Side-chain edits to a minibinder against an MmcQ/YjbR family protein

The target was an MmcQ/YjbR family DNA-binding protein from Paracoccaceae, and the sequence used may represent one domain of it. Its binding site combined exposed aromatic and aliphatic side chains with several lysines and arginines, spread over strands, loops and helices.

Target sequence: MTRAEVNALCAAHPGAAVSEPFGEGHEVWKVGGKIFAIVGASTGAVSVKTEAIETAELLIEAGVATRAPYLHRSWVALPLHADPDELRHRIEASYRLIRASLPRRVQADLPPL

Starting binder, a helical protein of 83 residues: MEKTKEELKREFEEKFERFKRLIGLVKNPIAKARFEMGLKFLEYRRKQFELYEDDDELAREFAREVIEVLEELLEEIERVLRQ

In silico complex, binder last:
């Protein structure tokens, strides 16, 4: 997928908000103020949270992903040229994990799923 | 017993200040830029602590995850400085 297509995919999630706190070329996608995806122009990859460190390690070992920079070991980076269905799945999974990890008061103010 | 939310925040702030000081010693401009980006990520994560005011378990888990990243960056920058 192109960078524009991946950004559009992130934007389609309820309550998704984007900023570029590190300058042009890094779209930081948030839900309830918490990061669920980072799209990097220079890396040609999207960083997403996985279910656990073990999940991230399996994806990296399989060659599907690499370690996400500056993020916890449960995060991975997928190249934008990866299988589009894998990209969609991993972005949605990350979004749901991050949304579910928000305090109840924050979740209550989000648009419904 | 496990560290409290306040103890974890204090640990983060102490290590964060040390990391900032060490960045000032990095001579290689490519390495310095990478550590400066890591610092910007950590600053952003520090602001997110407020999201967990009313959920101690979530606050501690978030703090532990951010501290682990900071510890990795500290190990890396210390290795670079020894070269």
């Amino acid at each position: 997928m192109t960078r524009a297509e991946v950004n559009a995919l992130c934007a389609a999630h309820p309550g998704a908000a984007v900023s570029e706190p590190f300058g042009e070329g890094h779209e930081v996608w948030k839900v309830g103020g918490k990061i669920f995806a980072i799209v990097g122009a220079s890396t040609g990859a999207v960083s997403v949270k996985t279910e656990a460190i073990e999940t991230a390690e399996l994806l990296i070992e399989a060659g599907v992903a690499t370690r996400a920079p500056y993020l916890h070991r449960s995060w991975v980076a997928l190249p934008l040229h990866a299988d589009p269905d894998e990209l969609r799945h991993r972005i949605e999974a990350s979004y749901r994990l991050i949304r579910a990890s928000l305090p109840r008061r924050v979740q209550a103010d989000l648009p419904p799923l | 017993m496990e560290k409290t939310k306040e103890e974890l925040k204090r640990e983060f702030e102490e290590k964060f200040e040390r990391f900032k000081r060490l960045i000032g010693l990095v001579k290689n401009p490519i390495a310095k830029a990478r550590f400066e980006m890591g610092l910007k990520f950590l600053e952003y994560r520090r602001k997110q602590f407020e999201l967990y005011e009313d959920d101690d378990e979530l606050a501690r888990e978030f703090a532990r995850e951010v501290i682990e990243v900071l510890e990795e960056l500290l190990e890396e920058i210390e290795r670079v400085l020894r070269q």

Nothing was tested by assay: all structures and all effects on binding were computed predictions. In the starting complex, binder helix 2 lay across target Phe22, Ile35 and Tyr70, while helix 3 faced target Lys49, Arg67 and His72. Each variant was made from the best design so far, termed the incumbent. Edited residues always belong to the binder.

1. Glu65 to Lys was combined with Glu72 to Gln, both in helix 3. Glu65 had formed a salt bridge with target Lys49 and rested against target His72, while Glu72 had paired with target Arg67. The result was a large predicted loss, and the starting design was retained. The variant could not be placed reliably on the target. Removing acidic partners from a basic surface, and adding a positive charge there, probably spoiled the electrostatic match.

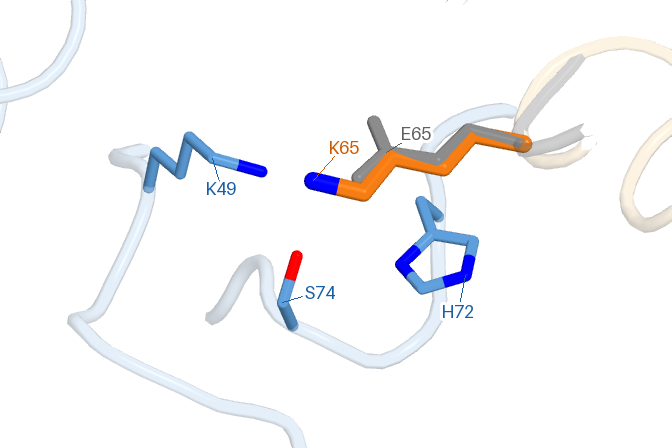
Glu65 to Lys is overlaid on the earlier pose, with the old side chain gray, the new one orange and target Lys49, His72 and Ser74 blue. Each close-up shows one of several predicted models, with close polar atoms joined by dashes; the description keeps to bonds found in a majority of the models.

2. In helix 2, Met37 to Leu was paired with Gly38 to Lys. Met37 had lain against target Phe22 and Tyr70, and Gly38 had only grazed that tyrosine. The variant ranked far lower and was discarded. No dependable binding geometry emerged. Lysine may have been too large for the space at position 38, or branched leucine may have fitted the rings less well than flexible methionine.

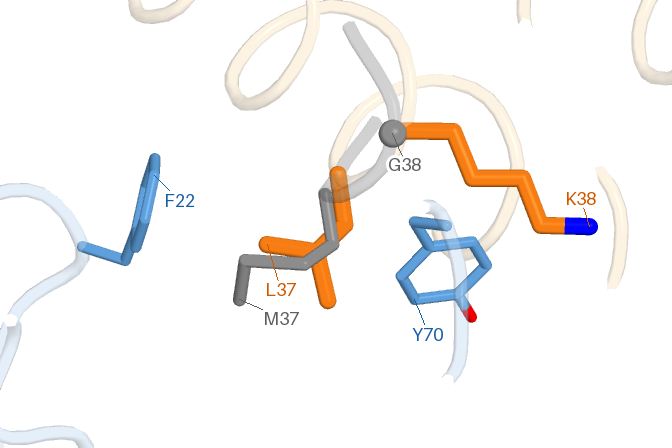
Met37 to Leu and Gly38 to Lys are shown beside target Phe22 and Tyr70.

3. Glu65 to Met alone replaced the acid that met target Lys49 and His72. It was predicted to be strongly deleterious and was not kept. The arrangement of the complex became uncertain. Methionine offers a similar reach without a charge, so this isolated edit suggested that the carboxylate was the important feature.

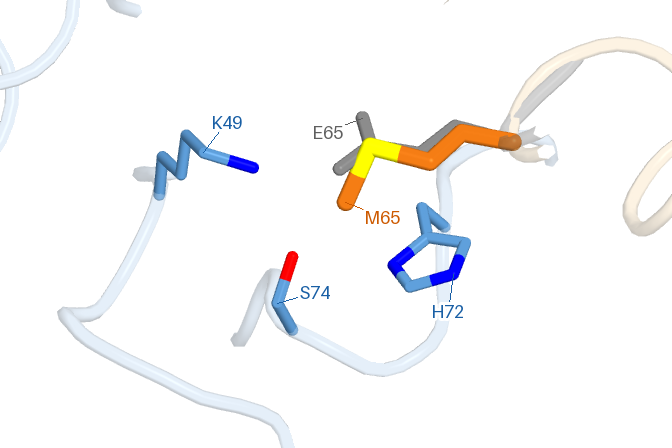
Glu65 to Met is superimposed on the earlier pose near target Lys49, His72 and Ser74.

4. Glu53 to Pro, in the loop after helix 2, accompanied Glu65 to Leu. Glu53 had no persistent target partner, whereas Glu65 had bridged to target Lys49. Predicted affinity was far lower, leaving the incumbent unchanged. Again no binding mode could be trusted. Loss of the charge at position 65 would account for this, as in variants 1 and 3, although the effect of proline was not separated.

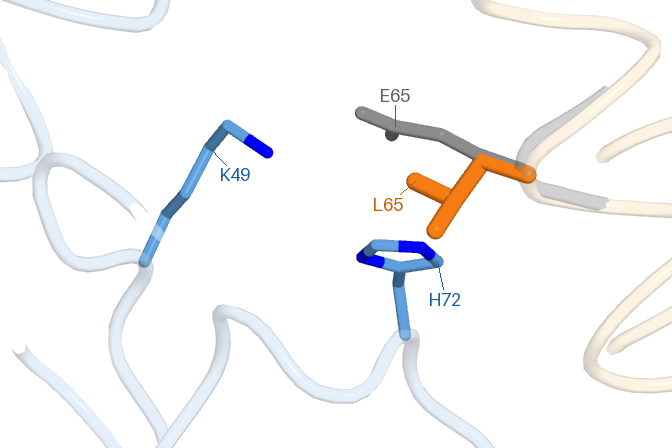
Glu65 to Leu is laid onto the earlier pose beside target Lys49 and His72.

5. Arg45 to Tyr changed a helix 2 residue that had only brushed target Ile35. This gave a large predicted gain, and the variant became the incumbent. Tyr45 hydrogen-bonded to the backbone of target Tyr70, and binder Tyr44 gained a bond to the backbone of target Ile35, although some packing elsewhere was lost. The rigid ring probably held its hydroxyl in a useful position, and removing a positive charge near a basic site may also have helped.

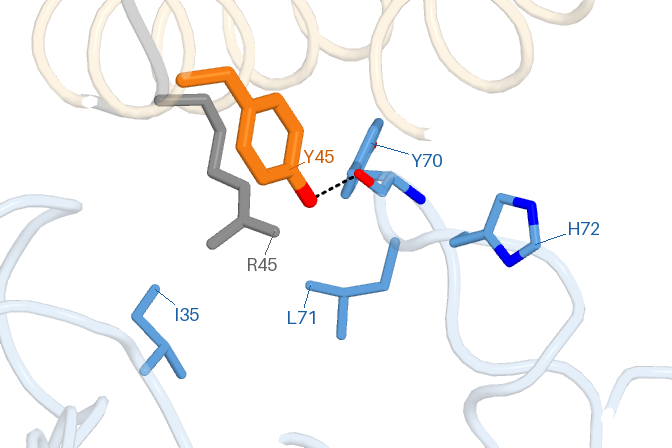
Arg45 to Tyr is shown with target Ile35, Tyr70, Leu71 and His72.

6. Tyr44 to Leu in helix 2 was tested with Glu72 to Trp in helix 3. Tyr44 had contacted target Ile35 and bonded to its backbone, and Glu72 had paired with target Arg67. Together the edits were predicted to be very harmful, and neither was retained. Leu44 touched target Pro21, Phe22 and Ile35 without the hydrogen bond, while Trp72 scarcely reached target Arg67 and Tyr70. Added nonpolar contact apparently could not replace the lost polar interactions.

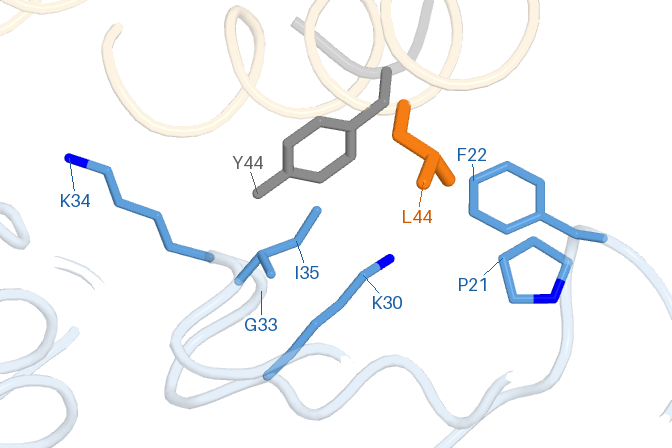
Tyr44 to Leu appears among target residues including Pro21, Phe22 and Ile35.

7. Lys40 to Phe and Tyr52 to Leu both altered helix 2. Lys40 had leaned on target Phe22, while Tyr52 had hydrogen-bonded to target Lys34 and contacted target Pro103. A large predicted loss followed, and the incumbent stood. Phe40 met target Pro21 and Phe22, but Leu52 held no lasting contact. Loss of the tyrosine's interactions was the likelier cause, although neither edit was tested alone.

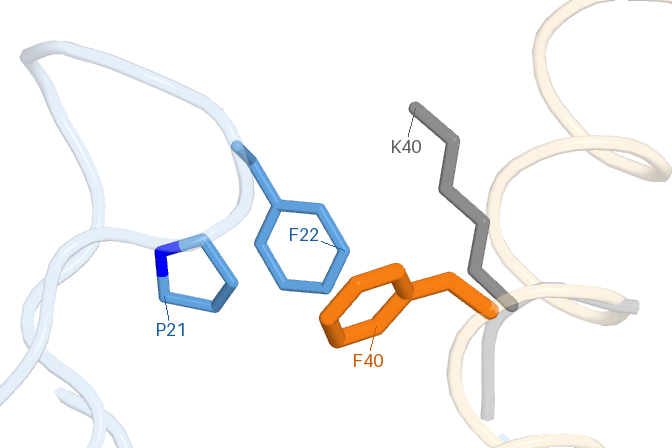
Lys40 to Phe is shown next to target Pro21 and Phe22.

8. Gln48 to Met in helix 2 was combined with Leu58 to Lys in helix 3. Gln48 had bonded to the backbone of target Gly33, and Leu58 had made only marginal contact with target Ser101, Leu102 and Pro103. Predicted affinity was higher, and both edits were carried forward. Met48 lay against target Gly33 and Lys34, while Lys58 contacted target Pro103 and bonded to the backbone of target Ala100. Lysine plausibly suited this spot because its hydrocarbon stem can pack while its amine reaches a carbonyl, but the credit could not be divided between the edits.

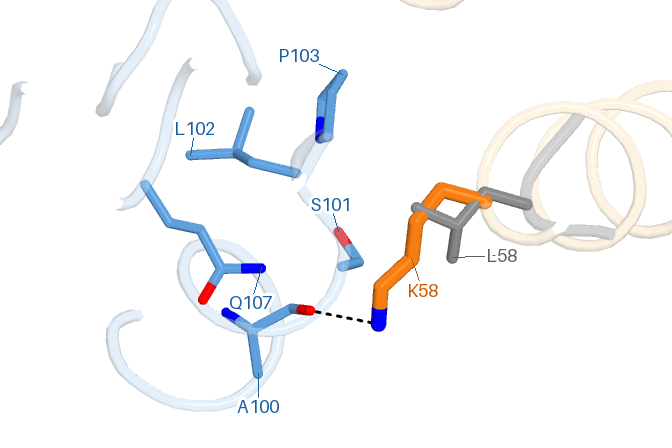
Leu58 to Lys is shown with target Ala100, Ser101, Leu102, Pro103 and Gln107.

9. Phe41 to Asp and Tyr44 to Arg changed adjacent turns of helix 2. Phe41 had nestled among target Phe22, Ile38, Tyr70 and Leu71, and Tyr44 had bonded to the target Ile35 backbone. This variant ranked far lower and was set aside. Its position on the target was unresolved. Placing a carboxylate in a hydrophobic patch was probably costly, and losing the tyrosine may have compounded the effect.

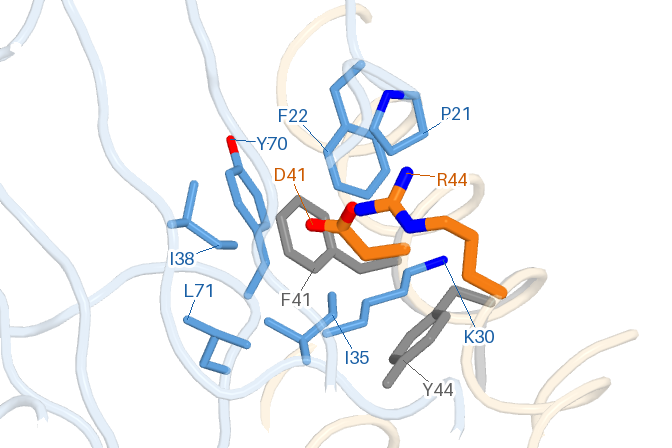
Phe41 to Asp and Tyr44 to Arg are overlaid on the earlier pose near target Phe22, Ile35, Ile38 and Tyr70.

10. Arg34 to His altered a helix 2 residue that had touched target Tyr70 and bonded to it through the binder backbone. The edit was predicted to be neutral and was not adopted. His34 preserved both interactions and added a hydrogen bond to the same tyrosine. The backbone bond needs no particular side chain, which may explain the tolerance.

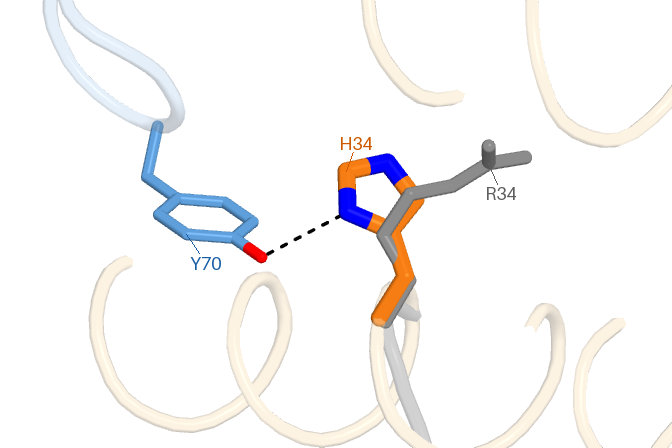
Arg34 to His is shown beside target Tyr70.

11. Ile30 to Val in helix 2 and Arg64 to Lys in helix 3 involved residues without stable target contacts. Predicted affinity was essentially unchanged, so the incumbent remained. Neither replacement engaged the target, as might be expected of conservative edits outside the interface.

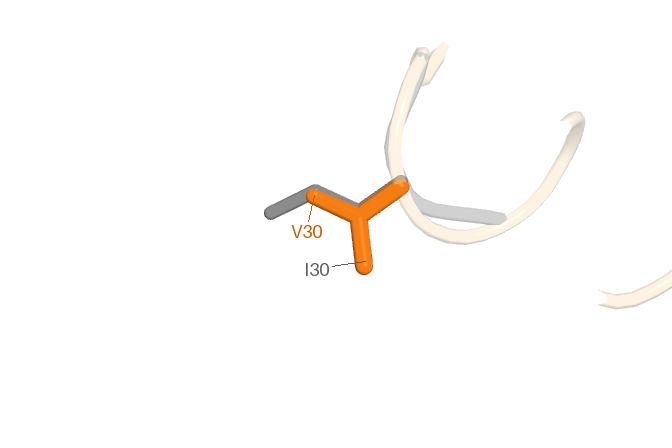
Ile30 to Val is shown with no target residue near enough to draw.

12. Lys58 to Val was paired with Leu73 to Gln in helix 3. Lys58 had engaged target Ala100 and Pro103, whereas Leu73 had just skimmed target Tyr70. The pair was predicted to be strongly deleterious and was dropped. Val58 still touched target Pro103 but lost the bond to target Ala100, and Gln73 found no regular partner. Hydrogen bonds from binder Arg34 and Tyr44 also disappeared. Either the missing amine or disturbed helix packing around position 73 could have shifted the binder.

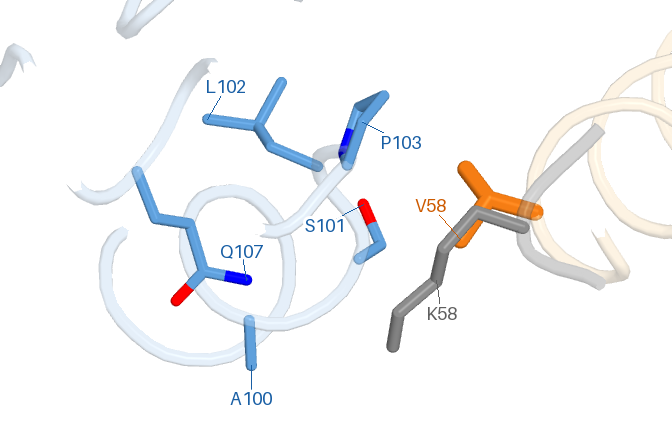
Lys58 to Val appears with target residues including Ala100 and Pro103.

13. Arg34 to His was next combined with Leu51 to Ile, near the end of helix 2. Arg34 had engaged target Tyr70, and Leu51 had rested on target Pro103 and Val106. The variant ranked about level with the incumbent, which was kept. His34 behaved as before, and Ile51 contacted target Lys34 and Pro103. This patch seemed to accept either aliphatic shape.

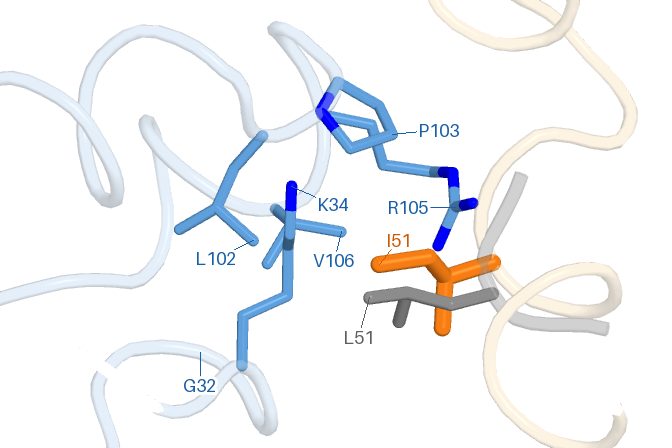
Leu51 to Ile is shown among target residues including Lys34, Pro103 and Val106.

14. Arg34 to Trp and Met48 to Trp replaced helix 2 residues, the first having contacted target Tyr70 and the second target Gly33 and Lys34. The predicted loss was large, and neither edit was kept. Trp34 made the same kinds of contact as histidine had, while Trp48 retained only target Lys34. Binder Tyr44 and Tyr45 both lost their bonds to the target backbone, suggesting that added bulk, perhaps at position 48, displaced the helix.

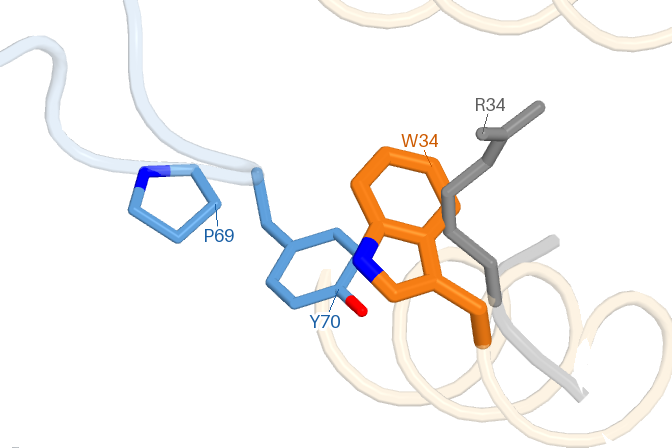
Arg34 to Trp is shown beside target Pro69 and Tyr70.

15. Tyr52 to Ile in helix 2 accompanied Phe62 to Asp in helix 3. Tyr52 had bonded to target Lys34 and the target Ser101 backbone while contacting target Leu102 and Pro103. Phe62 had lain against the same lysine. Predicted affinity was much lower, and the incumbent was retained. Asp62 formed a salt bridge with target Lys34, but Ile52 disengaged, and binder Tyr44 and Tyr45 lost their bonds to the target backbone. As in variant 7, an aliphatic residue seemed unable to stand in for Tyr52, though loss of Phe62 may also have mattered.

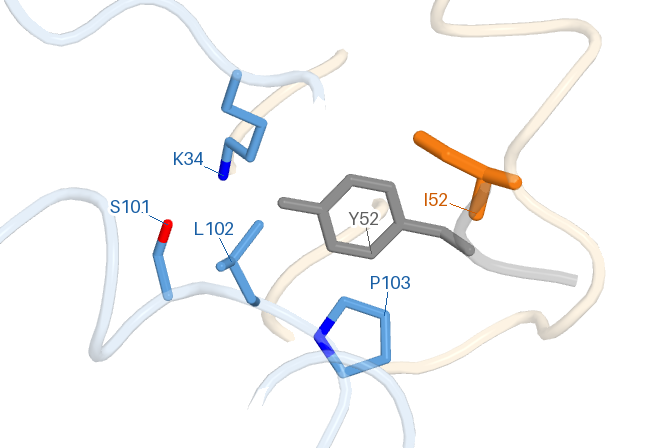
Tyr52 to Ile is shown with target Lys34, Ser101, Leu102 and Pro103.

16. Lys9 to Ile in helix 1 was combined with Arg34 to His. Lys9 had no sustained target contact, and Arg34 had engaged target Tyr70. The edits were predicted to be harmless but offered no advantage and were not adopted. Ile9 stayed off the interface, and His34 again added its hydrogen bond. Binder Met48 and Lys58 lost packing contacts, so the contacts did not fully explain the unchanged rank.

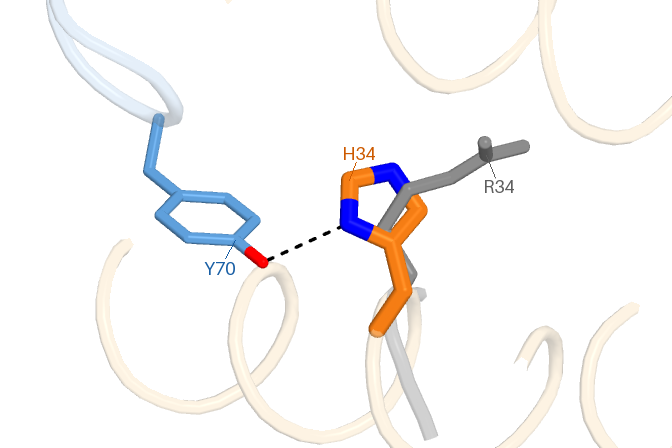
Arg34 to His is drawn with target Tyr70.

The best design was variant 8, which carried Arg45 to Tyr, Gln48 to Met and Leu58 to Lys. It ranked far higher than the starting design, and its interface was predicted with confidence.

Final sequence: MEKTKEELKREFEEKFERFKRLIGLVKNPIAKARFEMGLKFLEYYRKMFELYEDDDEKAREFAREVIEVLEELLEEIERVLRQ

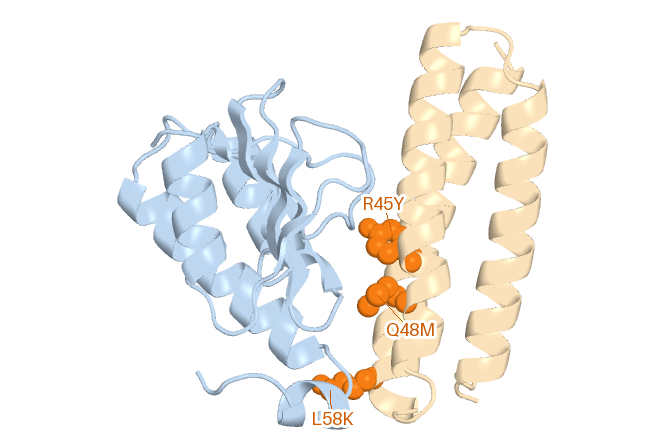
The whole final complex is shown with the target pale blue, the binder pale orange and the side chains that differ from the start as orange spheres.

The predictions favored an aromatic face on binder helix 2. Phe41 occupied the hydrophobic patch around target Phe22 and Tyr70, while binder Tyr44, Tyr45 and Tyr52 bonded to the target backbone at Ile35, Tyr70 and Ser101, respectively. On helix 3 they favored acids, with Glu65 opposite target Lys49 and, less certainly, Glu72 opposite target Arg67. The long, flexible binder side chains Met48 and Lys58 were favored as a pair. Of these preferences, only Tyr45 and Glu65 were supported by single edits. The binder tolerated histidine at position 34, isoleucine at 51 and the edits tried at 9, 30 and 64.

The predictions disfavored binders that lost the Glu65 charge, exchanged interface tyrosines for aliphatic residues, put charges at positions 38 or 41, or carried tryptophan at both 34 and 48. A new salt bridge or extra nonpolar contact did not rescue variants that had given up the tyrosine hydrogen bonds.